# Antibody variants against a DUF3006 domain-containing protein

The target was a DUF3006 domain-containing protein from Eubacteriales.

Target sequence: MIVVVDRFEGKFAVIEFPDRTTKDVPLDNLPSSLKPGDCLLFDDGKYSVAPEETEKRKAIIRDMMKSMWSDK

Starting design, an antibody Fv with heavy chain H: and light chain L:, each numbered sequentially: VH: QVKLVQSGAEVKKPGASVKVSCKASGYTSDIEISAWVRQAPGQGLEWIGEILIDEGKTNYAQKFQGRATMTADTSTSTVYMELSSLRSEDTAVYYCARLFLGFPIEEVWGQGTTVTVSS VL: DIQMTQSPSSLSASVGDRVTITCQASQDIGLSLNWYQQKPGKAPKLLIYYADILQSGVPSRFSGSGSGTDYTFTISSLQPEDIATYYCQQYDRSPHTFGGGTKVEIK

Modelled complex:
Amino acid sequence: MIVVVDRFEGKFAVIEFPDRTTKDVPLDNLPSSLKPGDCLLFDDGKYSVAPEETEKRKAIIRDMMKSMWSDK
Amino acid sequence: QVKLVQSGAEVKKPGASVKVSCKASGYTSDIEISAWVRQAPGQGLEWIGEILIDEGKTNYAQKFQGRATMTADTSTSTVYMELSSLRSEDTAVYYCARLFLGFPIEEVWGQGTTVTVSS
Amino acid sequence: DIQMTQSPSSLSASVGDRVTITCQASQDIGLSLNWYQQKPGKAPKLLIYYADILQSGVPSRFSGSGSGTDYTFTISSLQPEDIATYYCQQYDRSPHTFGGGTKVEIK
């Protein structure tokens, strides 16, 4: 299952799930160097980086917004 | 679940203007783009333009540039599309769509607003 | 403007058949392609975005593929509730043009 980092609050990351619910996950249970918008693979209770899904999501959002850019 | 509700049907004379509203109800915390699409009787879909809601930035098809105006009222979660200098060819069902750039990415549509332009 | 050539304009198939619809863009659109379903008297419904990603709640019998200028929409096993007109749309550049539509009927 793919999940997304929403934001950081102290020693927790707020993780958004595909059903639009959120969960506060301790940073000790997460890969290092995460940023808001990063995708994670959630499998068997464990979170790992999903760099291909992160770049795909960024590309999709960029393409959907590109007609709005003033300097295109 | 977000729902979009559009204003009611309009009958207009050539040369008049029409302003259609589109109100979102339910959850919305993401970057949002609203698009407007029309469909003339028995015809396909025609894209009019879009608005980036938080910034109010718009992008119109060249065919509608100068006649279409899209605005957003974020306090009421409502987007408006105004079409001026109406002519019979503008007779169509006008749809709003709203794209939520969250997780997952989602798009929802309003029910449509019939605009009839007749002399 | 990018022209979207959608084929066929209509088709008739039996329940359980595989249905294939194609769209050809006049220029490379880089996977920036949507597929919509529109039932009579209803608003369009987004089924697929970014050429192959299903929107939440869309049945797995629907799929998309393609790249560059050539894109394909497939219903793996046509169901009675799939009677509709289907449209492709590119969003690579403004205006975000639609294909001409494909009316799908059941024999």

All structures here, and the direction of every change in binding, were computed; no measurement has confirmed any of them.

## H:I31Y + L:Y50E

Assuming the binder acquired H:I31Y + L:Y50E, the complex with the target was predicted to be far less stable, so the starting design stayed the best design so far. H:Ile31, in CDR-H1, had rested on target Met65. L:Tyr50, in CDR-L2, had covered target Lys56 and Ile60. The variant had no reliable modelled pose, so its new contacts are unknown. Losing the aromatic ring at L:50 may have cost contact with Ile60, but the two mutations were not separated.

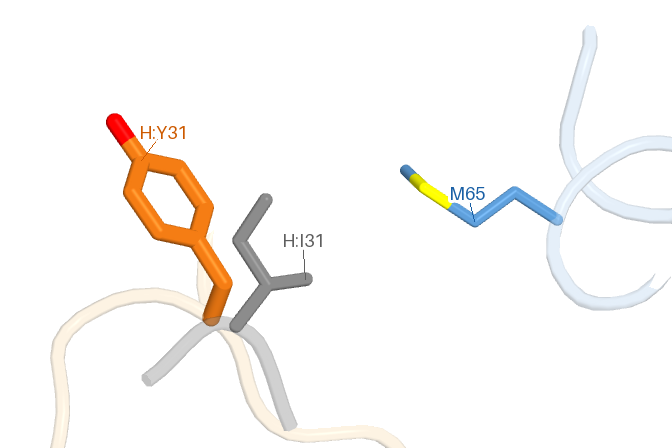
Close-up of H:I31Y beside target Met65, laid onto the earlier design's pose, with the old side chain in gray, the new one in orange and the target in blue. Here and below, any dashes link polar atoms that lie close in one sampled model; the discussion ignores those that don't recur across predictions.

## H:K57I + H:E106R

Once the H:K57I + H:E106R variant was considered, binding was expected to decrease relative to the best design so far, which was kept. In CDR-H2, the side chain of H:Lys57 had hydrogen-bonded to the backbone of target Met68; H:Ile57 lost that bond but lay against Met68 and Trp69. In CDR-H3, H:Glu106 had formed a salt bridge with target Arg20, and H:Arg106 put a second positive charge there. That repulsion probably hurt, though the share of each mutation is unknown. H:Phe103 also lost its contacts with target Val3 and Phe17.

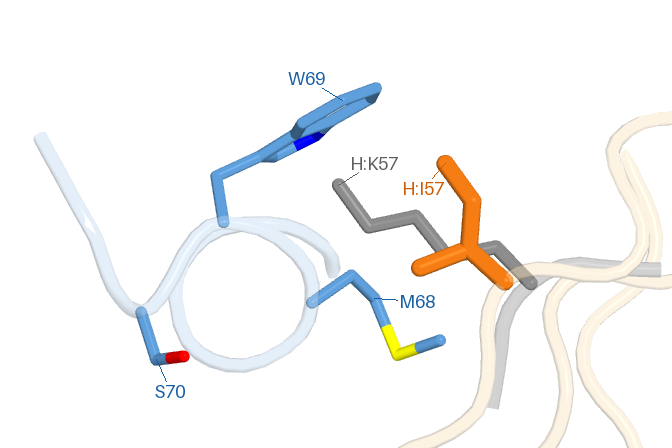
Close-up of H:K57I with target Met68, Trp69 and Ser70.

## L:D92N

What L:D92N produced, where the target is concerned, was tighter predicted binding, and the variant became the best design so far. L:Asp92, in CDR-L3, had formed a salt bridge with target Lys66. The neutral L:Asn92 gave that up and made only slight contact with Lys66 and Ser67. H:Leu52 also lost its contact with target Met68. The modelled contacts do not explain the gain.

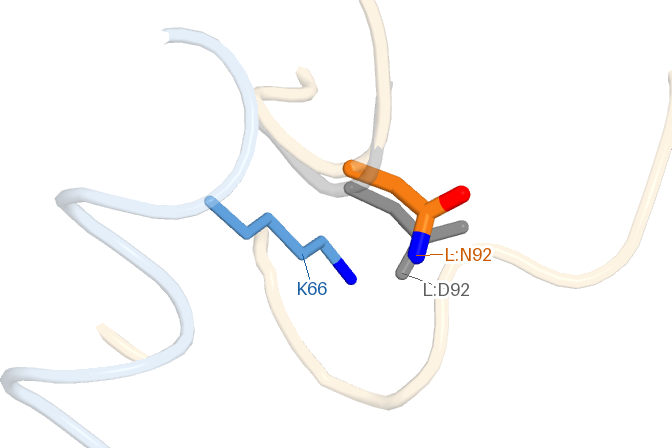
Close-up of L:D92N with target Lys66.

## H:I31F + L:Y91V

The H:I31F + L:Y91V variant was scored against the best design so far, and its predicted binding was judged far worse, so it was dropped. H:Ile31 now made only light contact with target Met65. L:Tyr91, in CDR-L3, lay over target Asp63 and Met64. No trustworthy pose showed what replaced these contacts. Valine is much smaller than tyrosine and has no ring, so it may have left Met64 poorly covered; the larger H:Phe31 could equally have been at fault.

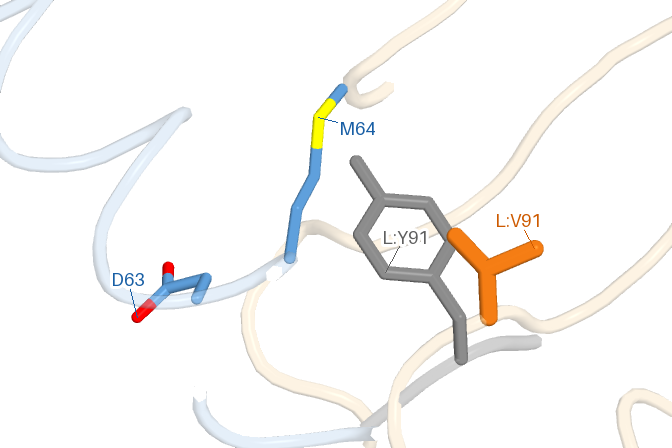
Close-up of L:Y91V with target Asp63 and Met64.

## H:T58E + H:L101F

My guess, from the computed ranking, is that H:T58E + H:L101F weakened binding greatly. The best design so far was unchanged. H:Thr58, in CDR-H2, had only grazed target Met68, while H:Leu101, in CDR-H3, sat against target Met64 and Met65. The variant's pose was too uncertain to read. Phenylalanine is bulkier than leucine and may not have fitted between the methionines, but H:T58E also added a charge near Met68, and nothing separates the two.

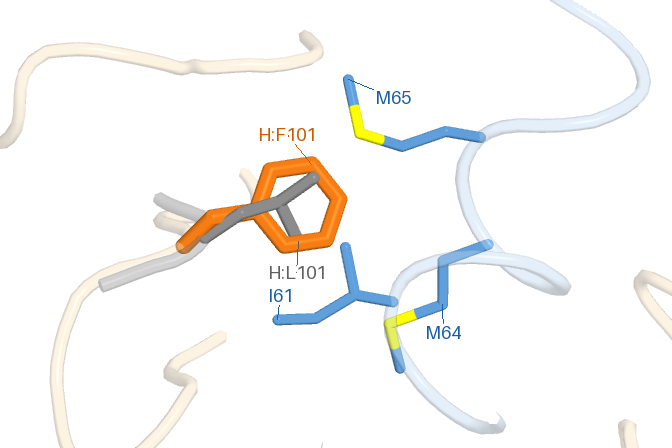
Close-up of H:L101F with target Ile61, Met64 and Met65.

## H:I31M + L:I53E

Predicted binding strength for the H:I31M + L:I53E variant seemed higher than for the best design so far, and both mutations were carried forward. H:Met31 made fuller contact with target Met65 than H:Ile31 had. In CDR-L2, L:Ile53 had only brushed target Lys56 and Ile60, whereas L:Glu53 lay along Lys56 and formed a salt bridge with it. The new pairing of opposite charges is a likely contributor, though H:I31M may have helped too.

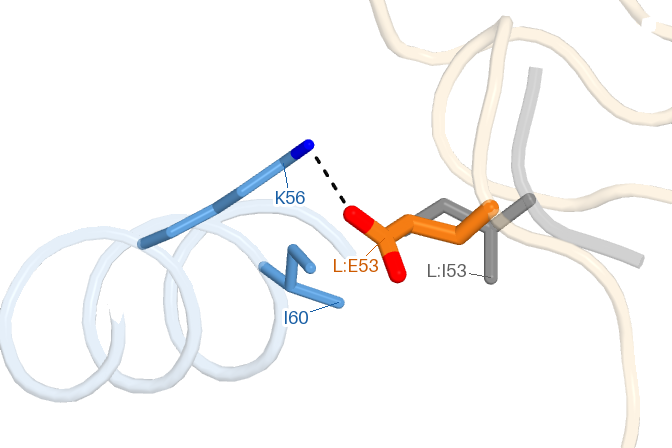
Close-up of L:I53E with target Lys56 and Ile60.

## H:F103I + L:S32G + L:E53D

Assuming the binder acquired H:F103I + L:S32G + L:E53D, the complex was predicted to be far less stable, and the mutations were not kept. H:Phe103, in CDR-H3, had touched target Ile2, Val3, Val4, Glu16, Phe17, Pro18 and Arg57. L:Ser32, in CDR-L1, made slight contact with target Asp63, and L:Glu53 held its salt bridge with Lys56. The variant could not be placed with confidence. Isoleucine is smaller than phenylalanine and probably filled the hydrophobic patch less well, but the three mutations were only tried together.

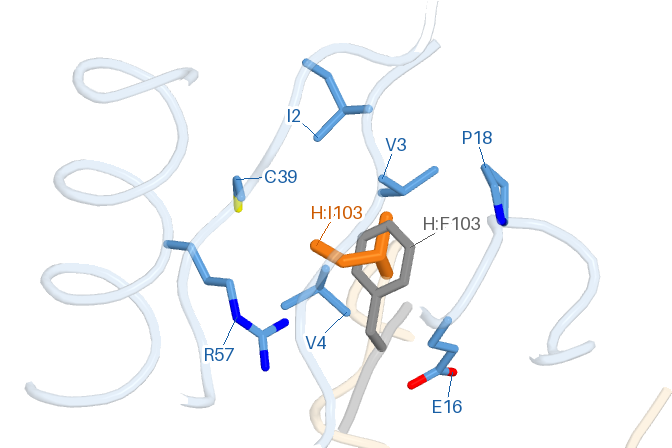
Close-up of H:F103I with target Ile2, Val3, Val4, Glu16, Pro18, Cys39 and Arg57.

## H:E50Q + L:S32N + L:N92D

Once the H:E50Q + L:S32N + L:N92D variant was considered, binding was expected to increase relative to the best design so far, and it took that place. H:Gln50, in CDR-H2, kept the contact of H:Glu50 with target Met68. L:Asn32 gained a hydrogen bond to target Asp63. L:Asp92 restored the salt bridge with Lys66 and kept a backbone hydrogen bond to it. Elsewhere, the side chain of H:Asn59 bonded to the backbone of target Ser67, while H:Lys57 lost its bond to the backbone of Met68. The added polar contacts may account for the gain, but no single mutation can be credited.

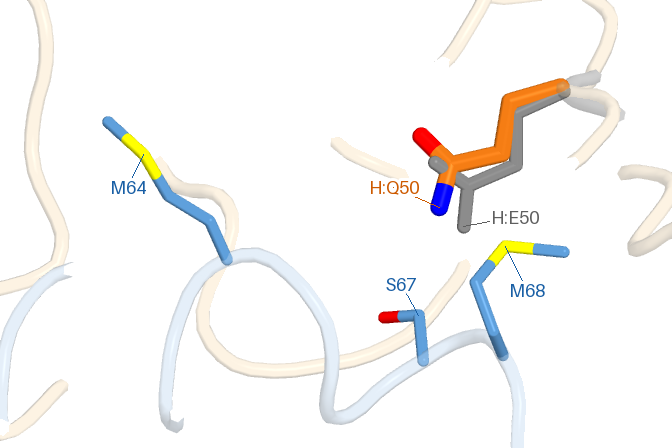
Close-up of H:E50Q with target Met64, Ser67 and Met68.

## H:I33S + H:L52F + L:H96Y

What H:I33S + H:L52F + L:H96Y produced, where the target is concerned, was far weaker predicted binding, so the best design so far stood. H:Ile33, in CDR-H1, had rested on target Met65, and H:Leu52, in CDR-H2, on Met65 and Met68. L:His96, in CDR-L3, had hydrogen-bonded to target Ser67. The variant's own contacts could not be modelled reliably. Polar serine suits a methionine surface less well than isoleucine, which may be part of the cause.

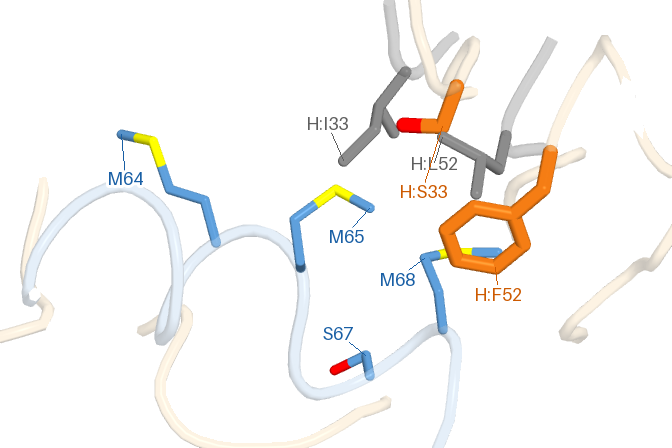
Close-up of H:L52F and H:I33S with target Met64, Met65, Ser67 and Met68, laid onto the earlier design's pose.

## H:I51P + H:G102E + L:N32G

The H:I51P + H:G102E + L:N32G variant was scored against the best design so far, and its predicted binding was judged far worse; none of it was retained. H:Ile51, in CDR-H2, had only grazed target Met68. The backbone of H:Gly102, in CDR-H3, had hydrogen-bonded to target Arg57, and L:Asn32 to Asp63. None of the three new residues kept a steady contact, and the whole pose shifted. H:Leu52 lost both its methionines. Glycine at L:32 has no side chain to reach Asp63, but that alone need not explain so broad a change.

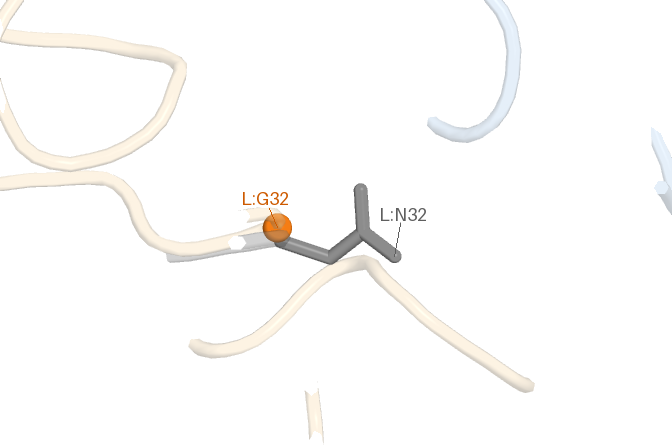
Close-up of L:N32G with the old binder laid onto the new pose, where no target residue is close enough to be drawn.

## L:N32K + L:H96N

My guess, again from the computed ranking, is that L:N32K + L:H96N weakened binding greatly. The best design so far remained in place. L:Asn32 had been bonded to target Asp63 and L:His96 to target Ser67. With no dependable pose, the fate of both bonds is unknown. Charge alone would have favored lysine beside Asp63, so simple chemistry does not explain this result.

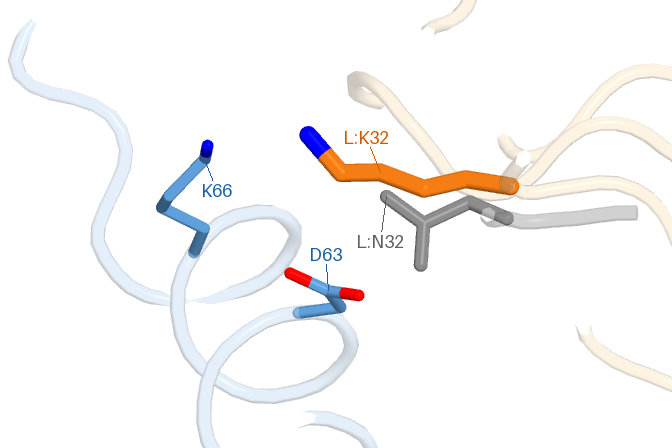
Close-up of L:N32K with target Asp63 and Lys66.

## H:M31I + H:F100N

Predicted binding strength for the H:M31I + H:F100N variant seemed higher than for the best design so far, which it replaced. H:Ile31 returned to a light touch on target Met65, less than H:Met31 had made. H:Phe100, in CDR-H3, had no steady contact with the target; H:Asn100 lightly touched target Arg20. The backbone of neighboring H:Leu101 gained a hydrogen bond to Arg57. A polar side chain may suit position 100 better than an unused hydrophobic ring, though the mutations came as a pair.

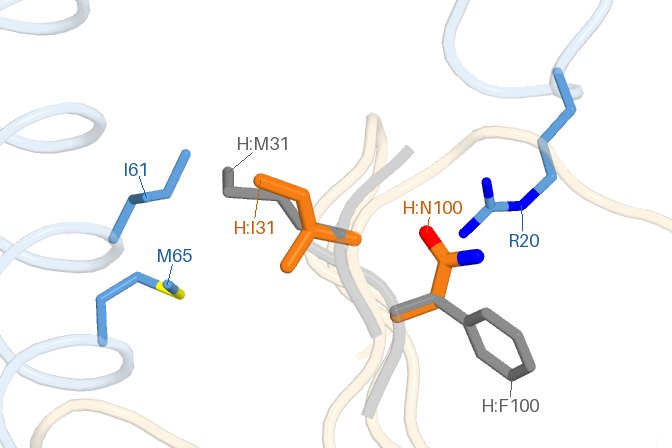
Close-up of H:M31I and H:F100N with target Arg20, Ile61 and Met65.

## H:N59Q + H:N100V + L:N32H

Assuming the binder acquired H:N59Q + H:N100V + L:N32H, the complex was predicted to be far less stable, and the best design so far was kept. H:Asn59, in CDR-H2, had bonded to the backbone of target Ser67 and lain against Met68. H:Asn100 had touched Arg20 lightly, and L:Asn32 had bonded to Asp63. The new pose was not reliable. Glutamine is longer than asparagine and may not have preserved the bond to Ser67, but any of the three could be responsible.

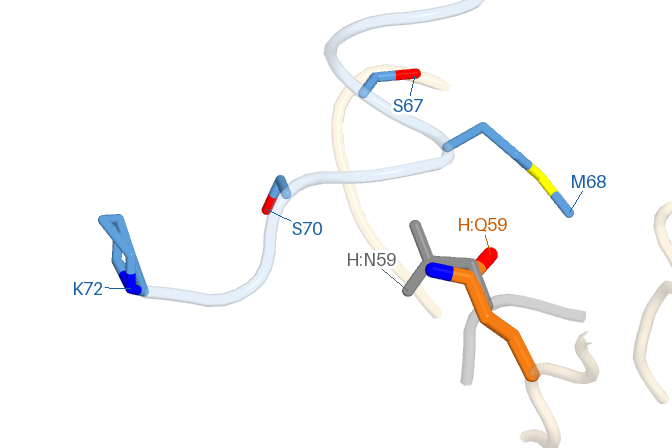
Close-up of H:N59Q with target Ser67, Met68, Ser70 and Lys72.

## H:E106N

Once the H:E106N variant was considered, binding was expected to decrease greatly relative to the best design so far, which was retained. H:Glu106 had formed a salt bridge with target Arg20; H:Asn106 only grazed it. H:Asn59 also lost its bond to the backbone of Ser67. As the only mutation made, H:E106N can be held responsible for the predicted loss, most likely because asparagine carries no negative charge to pair with Arg20.

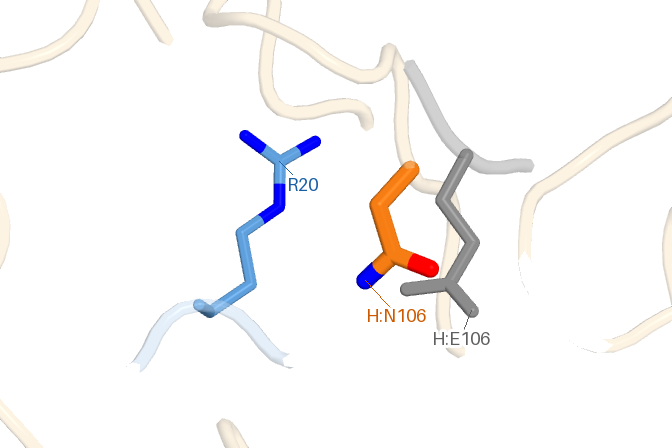
Close-up of H:E106N with target Arg20.

## H:P104M + H:I105L

What H:P104M + H:I105L produced, where the target is concerned, was far weaker predicted binding, and neither mutation was adopted. H:Met104 kept the contacts of H:Pro104 with target Pro18 and Arg20, including the backbone hydrogen bond to Arg20, and added Val3 and Phe17. H:Leu105 still lay on Ile60 and Met64. The losses were elsewhere: the salt bridge from H:Asp30 to Arg20, the contact of H:Ile33 with Met68 and the bond from H:Gln50 to Ser67. The local contacts do not explain the result; a subtle change in the loop's shape is possible.

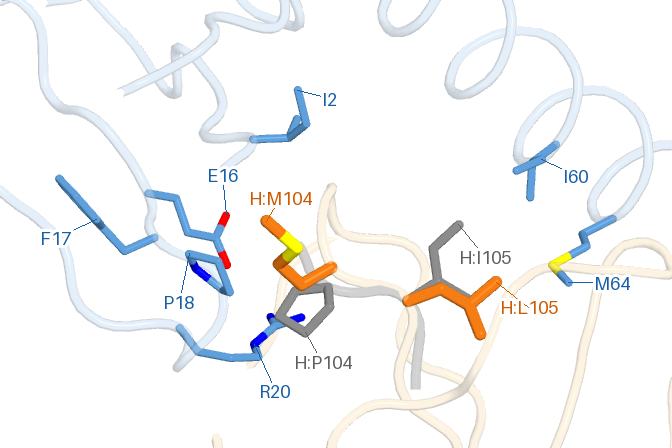
Close-up of H:P104M and H:I105L with target Ile2, Glu16, Phe17, Pro18, Arg20, Ile60 and Met64.

## Final design

The overall best was the H:M31I + H:F100N variant. It differed from the start by H:E50Q + H:F100N + L:S32N + L:I53E, and its binding was predicted to be far better.

Final design: VH: QVKLVQSGAEVKKPGASVKVSCKASGYTSDIEISAWVRQAPGQGLEWIGQILIDEGKTNYAQKFQGRATMTADTSTSTVYMELSSLRSEDTAVYYCARLNLGFPIEEVWGQGTTVTVSS VL: DIQMTQSPSSLSASVGDRVTITCQASQDIGLNLNWYQQKPGKAPKLLIYYADELQSGVPSRFSGSGSGTDYTFTISSLQPEDIATYYCQQYDRSPHTFGGGTKVEIK

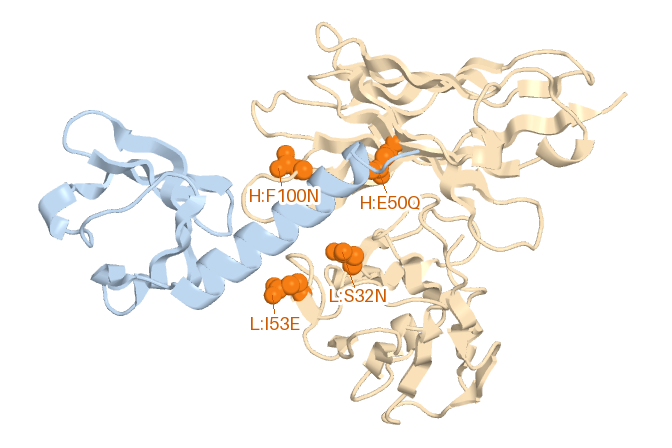
The whole final complex, with the target in pale blue, the binder in pale orange and the side chains that differ from the start as orange spheres.

## What this target wants from a binder

The clearest preference in the predictions was for an acid at H:106, facing target Arg20. Asparagine failed there on its own, and arginine failed alongside H:K57I. An acid at L:53 also looked favorable, facing target Lys56, although L:I53E arrived with another mutation.

The predictions favored keeping hydrophobic side chains on the target's greasy surfaces: H:Phe103 over Ile2, Val3, Val4, Phe17 and Pro18, and H:Ile33, H:Leu52 and H:Leu101 along the methionines at 64, 65 and 68. L:Tyr50 and L:Tyr91 were best left aromatic. Every replacement at these positions did badly, but always in company. At H:31, isoleucine and methionine both appeared in improved designs, while tyrosine and phenylalanine appeared only in poor ones.

Polar side chains were favored at the edges: asparagine at L:32 near Asp63, and at H:59 near Ser67. Glycine, lysine and histidine at L:32 all appeared in much weaker variants, though never alone. Asparagine also looked suitable at H:100, while L:92 accepted either aspartate or asparagine.

The main things to avoid were a lost or reversed charge opposite Arg20 and, more tentatively, smaller side chains in the hydrophobic patches and changes to H:Gly102, H:Pro104 or H:Ile105 in the CDR-H3 loop.